# Reshaping a nanobody against the PilZ domain of YcgR

The surface this nanobody covers is a patch of strands and adjoining loops on the PilZ domain of the flagellar brake protein YcgR from Janthinobacterium sp.

Target sequence: QRREFYRVPTPLTAPVSCTVPYTTEGVTIEVATTLHNISGGGVSLVDEKKLLSTTIGLTYQNCKIVLPGSGLITVALQVRNVLELTLTNGKSINRIGCEFINPSNGTLATVQKYIT

Starting nanobody: EVQLVESGGGLVQPGRSLTLSCAASGFTVSDYLMGWYRQAPGKQRELVAAILKDLIIYADSVKGRFTISRDNAKNSIYLQMNSLRPEDTALYYCARFSLYKKDERSVWGQGTQVTVSS

Folding the sequences together gives this model.
Amino acid sequence: QRREFYRVPTPLTAPVSCTVPYTTEGVTIEVATTLHNISGGGVSLVDEKKLLSTTIGLTYQNCKIVLPGSGLITVALQVRNVLELTLTNGKSINRIGCEFINPSNGTLATVQKYIT
Amino acid sequence: EVQLVESGGGLVQPGRSLTLSCAASGFTVSDYLMGWYRQAPGKQRELVAAILKDLIIYADSVKGRFTISRDNAKNSIYLQMNSLRPEDTALYYCARFSLYKKDERSVWGQGTQVTVSS
């Protein structure tokens, strides 16, 4: 068992979406992000519009990720680190490193299929 | 400093239309989850519609009849209400919410009354 998971970048030509649901006051919305990378232990999200909280330790529940050629997973993602990036056009984005929390065996198999 | 001001409510006959407006000050509406809620006498406040960027949500009871929109230049949101029914009678509130920020409180307007009656 590795302590660190090898992270696989997602290709720019085949972006992987991650939908993060948010519920407040009876309203549920789904914040659309993309993956920067993925491993057996987690993902890094690209939050271009800075809509997601960056509080370390916060868990985004019921996130949906469609892995091309492998399938859909529903996961809990816990915020572990945050990197704010300024792009060459001056736009600021957040890159949010997340860990899977209690993923099912089916989820892990689907992720491994995508990575392999 | 942060304010929401609703307008456009009134008394209308069933089957008619009404447009509600919500003018915001002290913040930029396109940066926030904005919504319309309503409360009829003796009932809990319920969601009518919400908007964040291009994401839109409607309560099932109003789908196909109501339309939420945003005008960034006027820093406002709107609720177009068509085919009004007596059960749409309520005090309608505009609201601003933050996503995932536990320290930023929700902001509510004072409401505008809509009464649908013959």

All structures here are computer models, and every effect on binding is predicted from them rather than measured. Residues are numbered sequentially along each chain, without an antibody numbering scheme. Each mutant is built from and compared with the current lead, the best design so far.

## 1. I57V, Y100W, K102R

The changes affect binder Ile57 in CDR2 and Tyr100 and Lys102 in CDR3. Their original contacts are unknown because the starting nanobody cannot be placed reliably.

The mutant is a better predicted binder and becomes the current lead. Trp100 nestles against target Val20, Tyr22, Leu52, Ser53 and Tyr60, while Val57 grazes target Thr28 and Ile29, and Arg102 finds no steady partner. The broad indole ring plausibly supplies an anchor, although no change is tested alone.

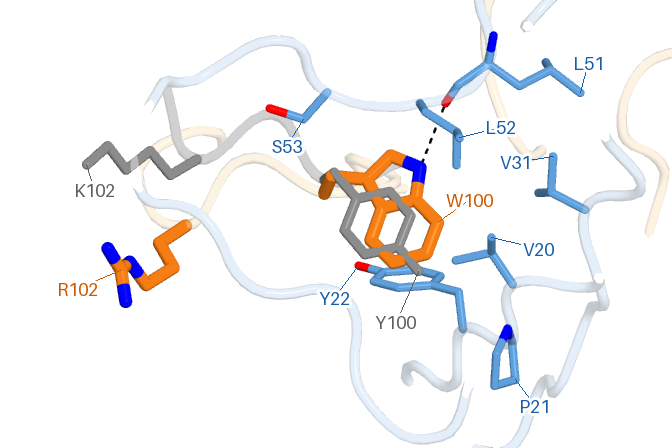
Y100W and K102R near target Val20, Tyr22 and Leu52, with old side chains gray, new ones orange and target residues blue. Only one of the repeated predictions is pictured each time, with dashes for its possible hydrogen bonds; the description keeps to bonds found in a majority of the models.

## 2. F97S, W100N

In CDR3, Phe97 rests on target Thr24 and Glu25, and Trp100 fills the site around target Tyr22.

This pair underperforms in silico. The nanobody shifts, leaving Ser97 in faint contact and Asn100 against target Leu58. Small polar side chains probably cannot replace the surface that the aromatic rings bury.

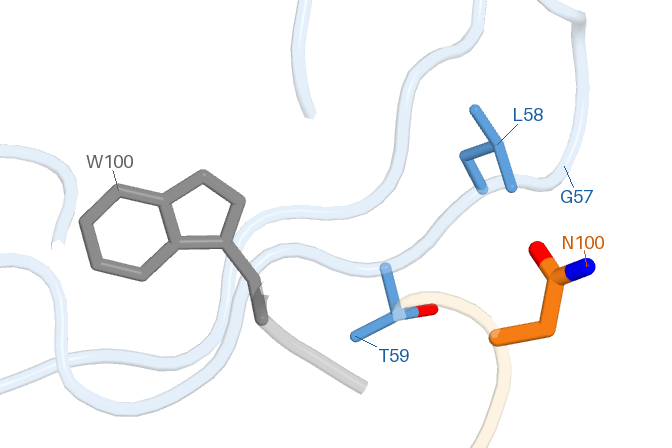
W100N near target Gly57, Leu58 and Thr59, with the old binder laid onto the new pose.

## 3. S98T

Ser98 in CDR3 hydrogen bonds to target Tyr22 through its backbone.

The change is predicted to be tolerated, without real gain, so the lead stays. Thr98 keeps the bond, as expected for a main-chain interaction. A new salt bridge from binder Arg45 to target Glu25 brings no evident net benefit.

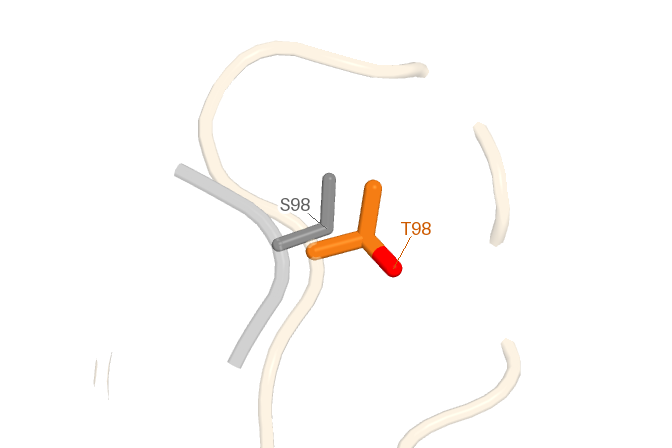
S98T, with no target residue close enough to be drawn.

## 4. S98P, W100F

Binder Ser98 and Trp100 both meet target Tyr22, one by its backbone and the other by its ring.

The mutant comes out level in the prediction and is not kept. Pro98 preserves the backbone bond, while Phe100 covers the same residues as tryptophan and adds a backbone bond to target Ser53. Another aromatic ring apparently serves here, at least alongside proline.

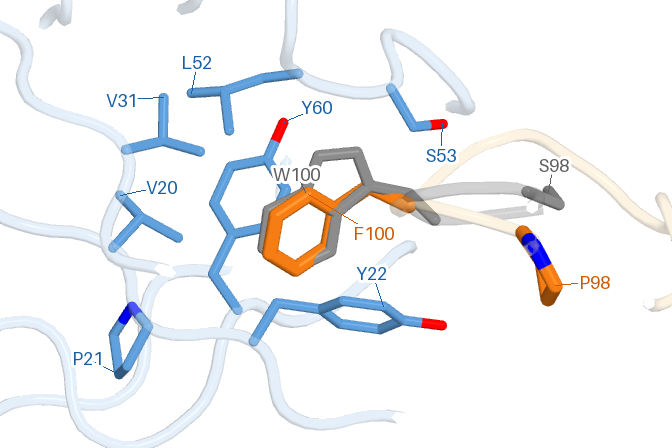
W100F and S98P with target Val20, Tyr22, Ser53 and Tyr60.

## 5. L55Y, V57I, L99T

In CDR2, Leu55 and Val57 skim the target strand from Thr28 to Val31. Leu99 in CDR3 lies against target Tyr22 and Ile29.

The result is a poorer predicted binder. Tyr55 hydrogen bonds to the target backbone at Glu30 and Ala32, but Thr99 hardly reaches target Tyr22, and Ile57 stays peripheral. Losing leucine's nonpolar contact may outweigh the new bonds.

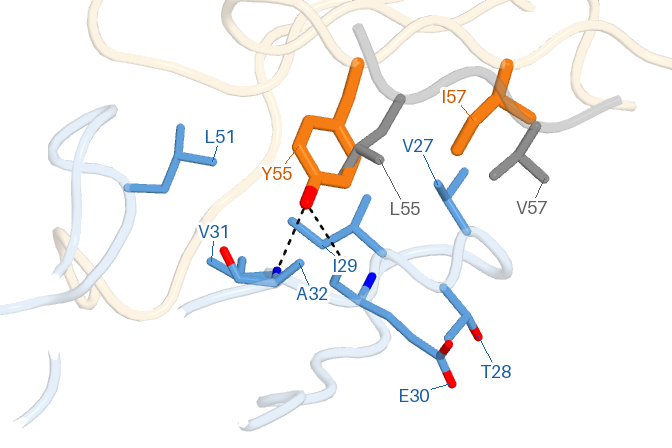
L55Y and V57I beside target Val27 through Ala32 and Leu51.

## 6. K53W, S98F, L99F

Lys53 in CDR2 leans on target Leu51, while binder Ser98 and Leu99 engage target Tyr22.

This mutant falls far behind in the prediction, and no reliable binding position emerges. Three bulky rings may overcrowd the interface, but there are no contacts to confirm it.

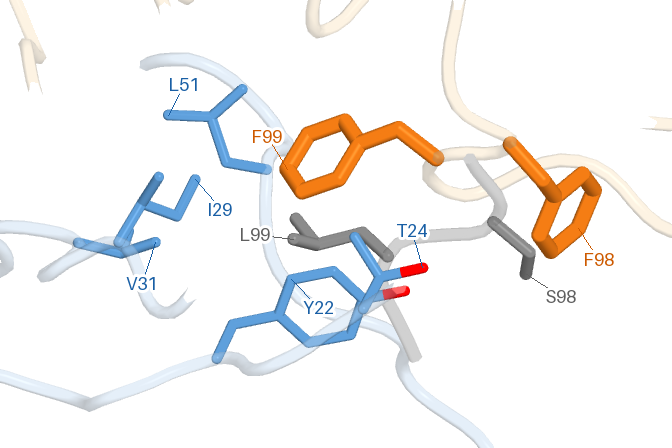
L99F and S98F with target Tyr22, Thr24 and Ile29.

## 7. S30E, S98P, K101D

Neither Ser30 in CDR1 nor Lys101 in CDR3 has a steady partner. Binder Ser98 makes its backbone bond to target Tyr22.

The combination is predicted to be strongly advantageous and becomes the current lead. Binder Glu30 stays free, Pro98 keeps the bond, and Asp101 brushes target Ser53 and Thr55. Binder Tyr37, Leu55 and Trp100 gain contact with target Val27, Ile29 and Val31, respectively. Proline may stiffen CDR3, and the added negative charge may suit a site bearing target Lys49 and Lys50. Since S98P also appears in the neutral mutant 4, it cannot simply take the credit.

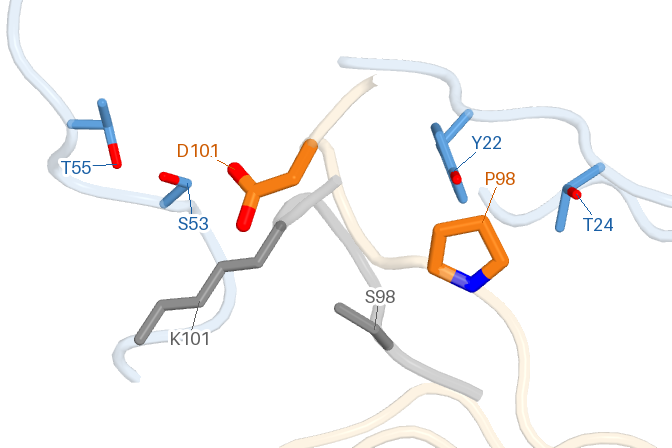
K101D and S98P with target Tyr22, Thr24, Ser53 and Thr55.

## 8. D54Q, P98M, S106K

Asp54 in CDR2 forms a salt bridge with target Lys49. In CDR3, Pro98 bonds to target Tyr22, and Ser106 just reaches target Glu25.

The mutant underperforms badly in silico. Gln54 still touches the lysine but cannot pair charges with it, Met98 retains the backbone bond, and Lys106 forms a salt bridge with target Glu25. That bridge seemingly fails to repay the loss of the original one, of proline's rigidity, or of both.

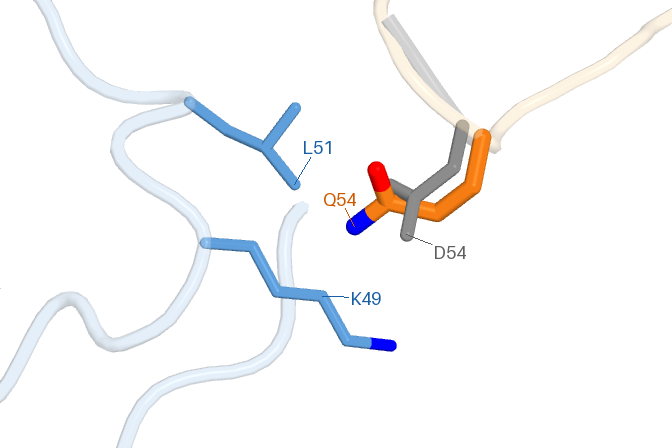
D54Q beside target Lys49 and Leu51.

## 9. V57I, W100N

Binder Val57 lightly touches target Thr28 and Ile29. Trp100 fills its site and hydrogen bonds to the backbone of target Leu51.

This is a far poorer predicted binder. Ile57 settles on target Ile29, but Asn100 packs only against target Tyr22, and the salt bridge to target Lys49 disappears. As in mutant 2, asparagine looks too small and polar for the site.

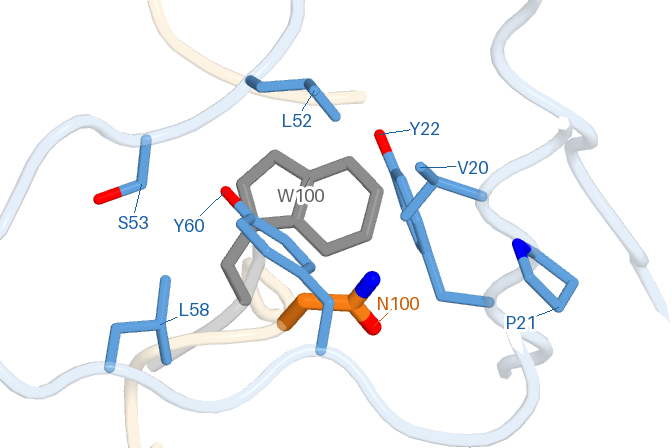
W100N among target Val20, Tyr22, Leu52 and Tyr60.

## 10. L52I, L99E, S106K

The binder's Leu52, in CDR2, contacts target Leu51. Its Leu99 rests on target Tyr22, and its Ser106 grazes target Glu25.

Together the changes are predicted to be severely damaging, and the nanobody has no dependable placement. Burying a charge at position 99 is a plausible cause, though the other changes may contribute.

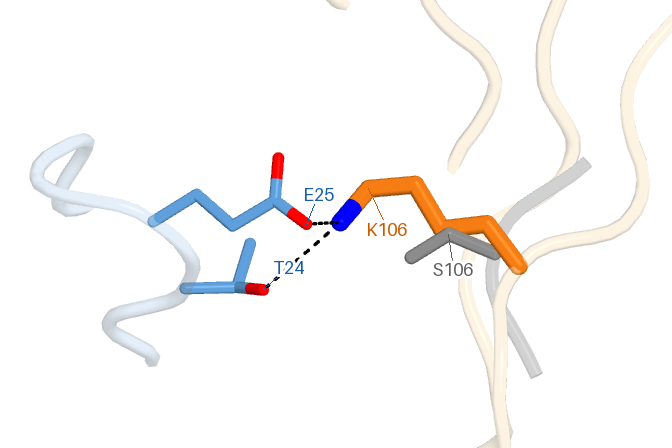
S106K near target Thr24 and Glu25.

## 11. D54W, V57W, W100F

Binder Asp54 pairs with target Lys49, Val57 skims target Thr28 and Ile29, and Trp100 occupies the site around target Tyr22.

The prediction puts this mutant far behind, with no trustworthy complex. Because Phe100 is tolerated in mutant 4, suspicion falls on the CDR2 tryptophans, which add bulk and remove a charge.

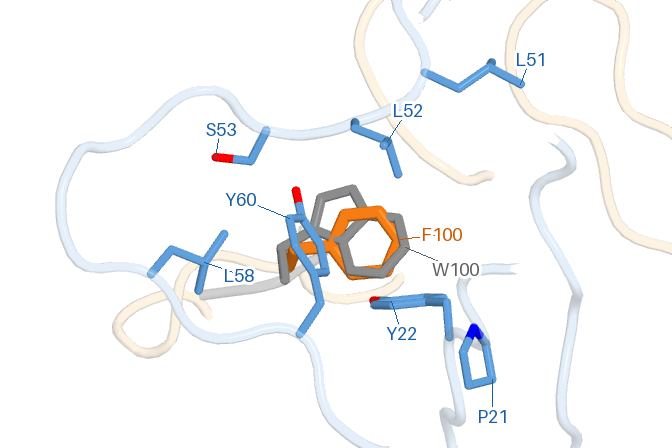
W100F with target Tyr22, Leu52, Ser53 and Tyr60.

## 12. K53Y, L55S, W100L

Binder Lys53 and Leu55 lie against target Leu51 and Ile29, respectively, while Trp100 spans its site from target Val20 to Tyr60.

In silico, the mutant underperforms by a wide margin. Tyr53 adds contact with target Lys49, and Ser55 bonds to the backbone of target Glu30. However, Leu100 no longer reaches target Val20, Pro21, Val31 or Leu52, and binder Asp54 loses its salt bridge. These losses probably dominate.

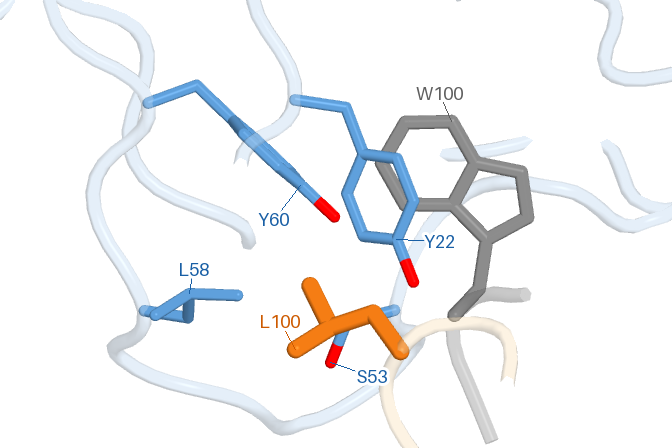
W100L near target Tyr22, Ser53, Leu58 and Tyr60, with the old binder laid onto the new pose.

## 13. Y32K

Tyr32 in CDR1 makes no lasting contact with the target.

The change comes out slightly ahead in the prediction and joins the current lead. Lys32 has no steady partner either, so the contacts do not explain this small gain.

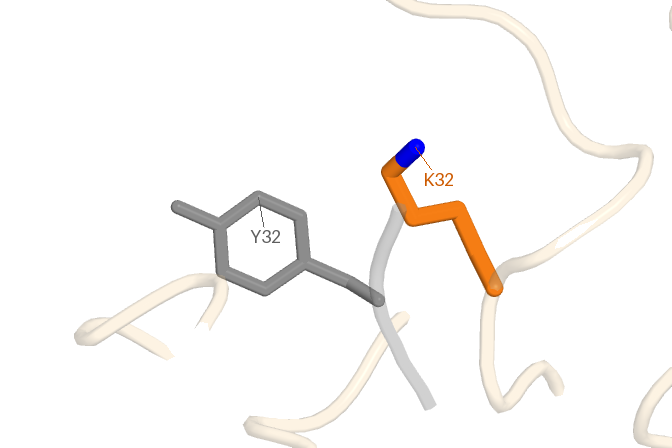
Y32K, with no target residue near enough to be drawn.

## 14. W100L, D101N

In the current lead, Trp100 sits in its usual site, and Asp101 hydrogen bonds to target Ser53 and Thr55.

The pair makes a much poorer predicted binder. Leu100 forms backbone bonds to target Tyr22 and Ser53 but covers less surface and lacks the indole's hydrogen bond donor. Asn101 loses the aspartate's bonds. Either change could account for the decline.

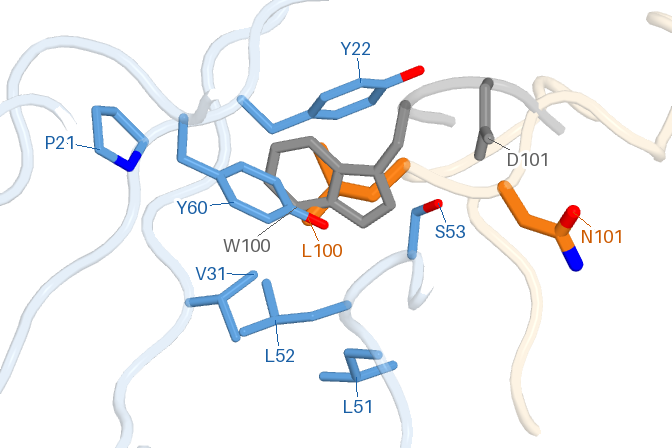
W100L and D101N with target Tyr22, Leu51, Ser53 and Tyr60.

## 15. D31N

Asp31 in CDR1 has no consistent target partner.

Predicted binding is essentially unchanged, and the lead keeps aspartate. Asn31 also stays free, although binder Trp100 loses contact with target Val31. The charge at this position appears to matter little.

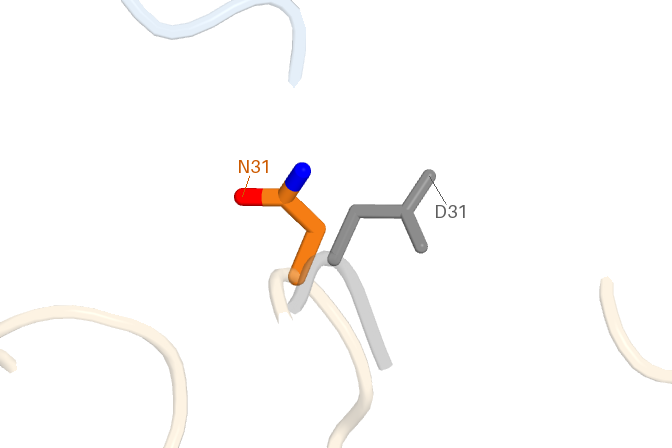
D31N, with no target residue within drawing distance.

## 16. L55I, F97L

Binder Leu55 rests on target Ile29, and Phe97 on target Thr24 and Glu25.

The mutant outperforms the current lead in silico and replaces it. Ile55 reaches target Val31 as well as Ile29, while Leu97 keeps the phenylalanine's partners. Isoleucine's branching may fit this nonpolar strand better, and position 97 seems not to need a ring, but their contributions cannot be separated.

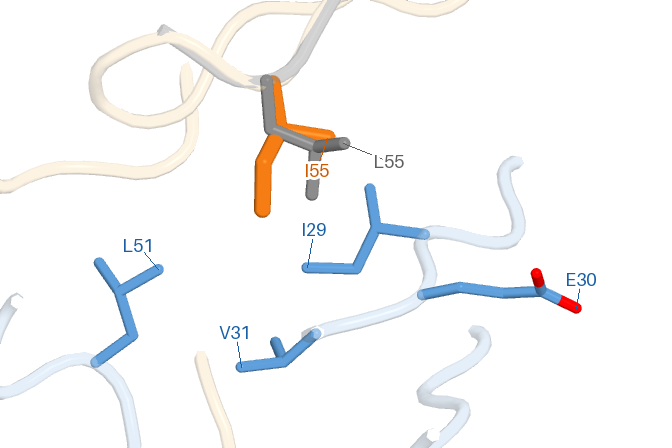
L55I beside target Ile29, Glu30, Val31 and Leu51.

## 17. I55Y, W100L, D101V

Binder Ile55 covers target Ile29 and Val31, Trp100 fills its site, and Asp101 bonds to target Ser53 and Thr55.

These changes are predicted to be highly damaging. Tyr55 bonds to the backbone of target Glu30, but Leu100 retains only target Tyr22, Val101 cannot make side-chain hydrogen bonds, and the salt bridge to target Lys49 is lost. Again, new CDR2 bonds seem unable to offset lost CDR3 contacts.

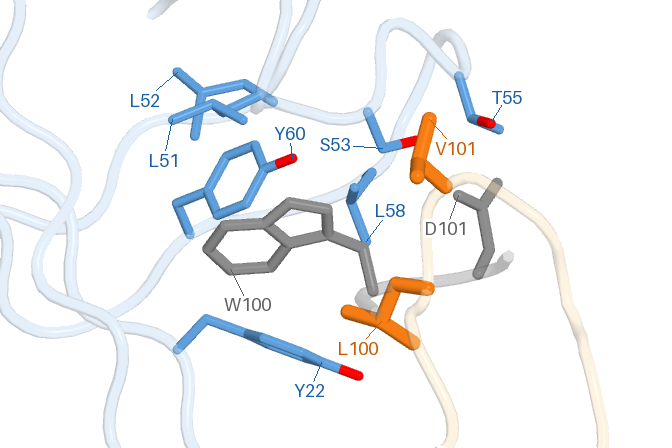
W100L and D101V with target Tyr22, Ser53, Thr55 and Tyr60.

## 18. L33Y, I55Y, W100I

Leu33 in CDR1 touches target Tyr22 and Ile29. Binder Ile55 shares that isoleucine, and Trp100 that tyrosine.

The mutant comes out far behind in the prediction and cannot be positioned with confidence. Isoleucine may underfill the tryptophan's site while the tyrosines crowd the strand, though no contacts are available to check this.

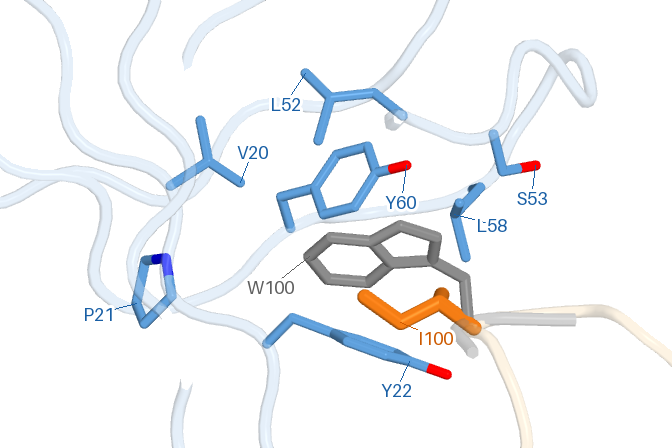
W100I among target Val20, Tyr22, Leu52 and Tyr60.

## What this target wants from a binder

The best design is mutant 16, a far better predicted binder than the start, with a confidently modelled interface. It carries S30E, Y32K, L55I, I57V, F97L, S98P, Y100W, K101D and K102R.

Final nanobody: EVQLVESGGGLVQPGRSLTLSCAASGFTVEDKLMGWYRQAPGKQRELVAAILKDIIVYADSVKGRFTISRDNAKNSIYLQMNSLRPEDTALYYCARLPLWDRDERSVWGQGTQVTVSS

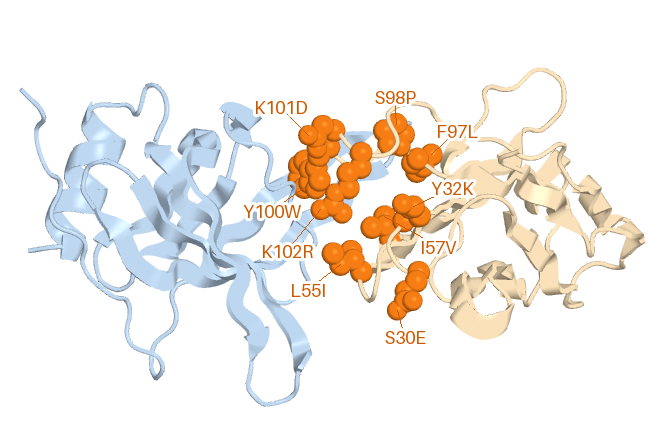
The final complex, with the target pale blue, the binder pale orange and side chains that differ from the start as orange spheres.

The predictions favor an interface centered on CDR3, with a large aromatic at binder position 100 against target Val20, Tyr22, Leu52 and Tyr60. Tryptophan fits, and phenylalanine is tolerated in one setting. Around it, the favored binder has leucine or phenylalanine at 97, a compact residue such as proline at 98, leucine at 99, and aspartate at 101 to bond with target Ser53 and Thr55.

Outside CDR3, the predictions favor binder Asp54 opposite target Lys49, and modest nonpolar side chains at 33, 55 and 57 along the target strand bearing Val27, Ile29 and Val31.

They disfavor mutants that put a nonaromatic residue at 100, make 99 polar, remove the acid at 54 or 101, or load CDR2 with large rings. Those changes all come in combination with others, so individual blame remains an inference. Across these mutants, a new hydrogen bond or salt bridge seldom appears to make up for lost nonpolar packing.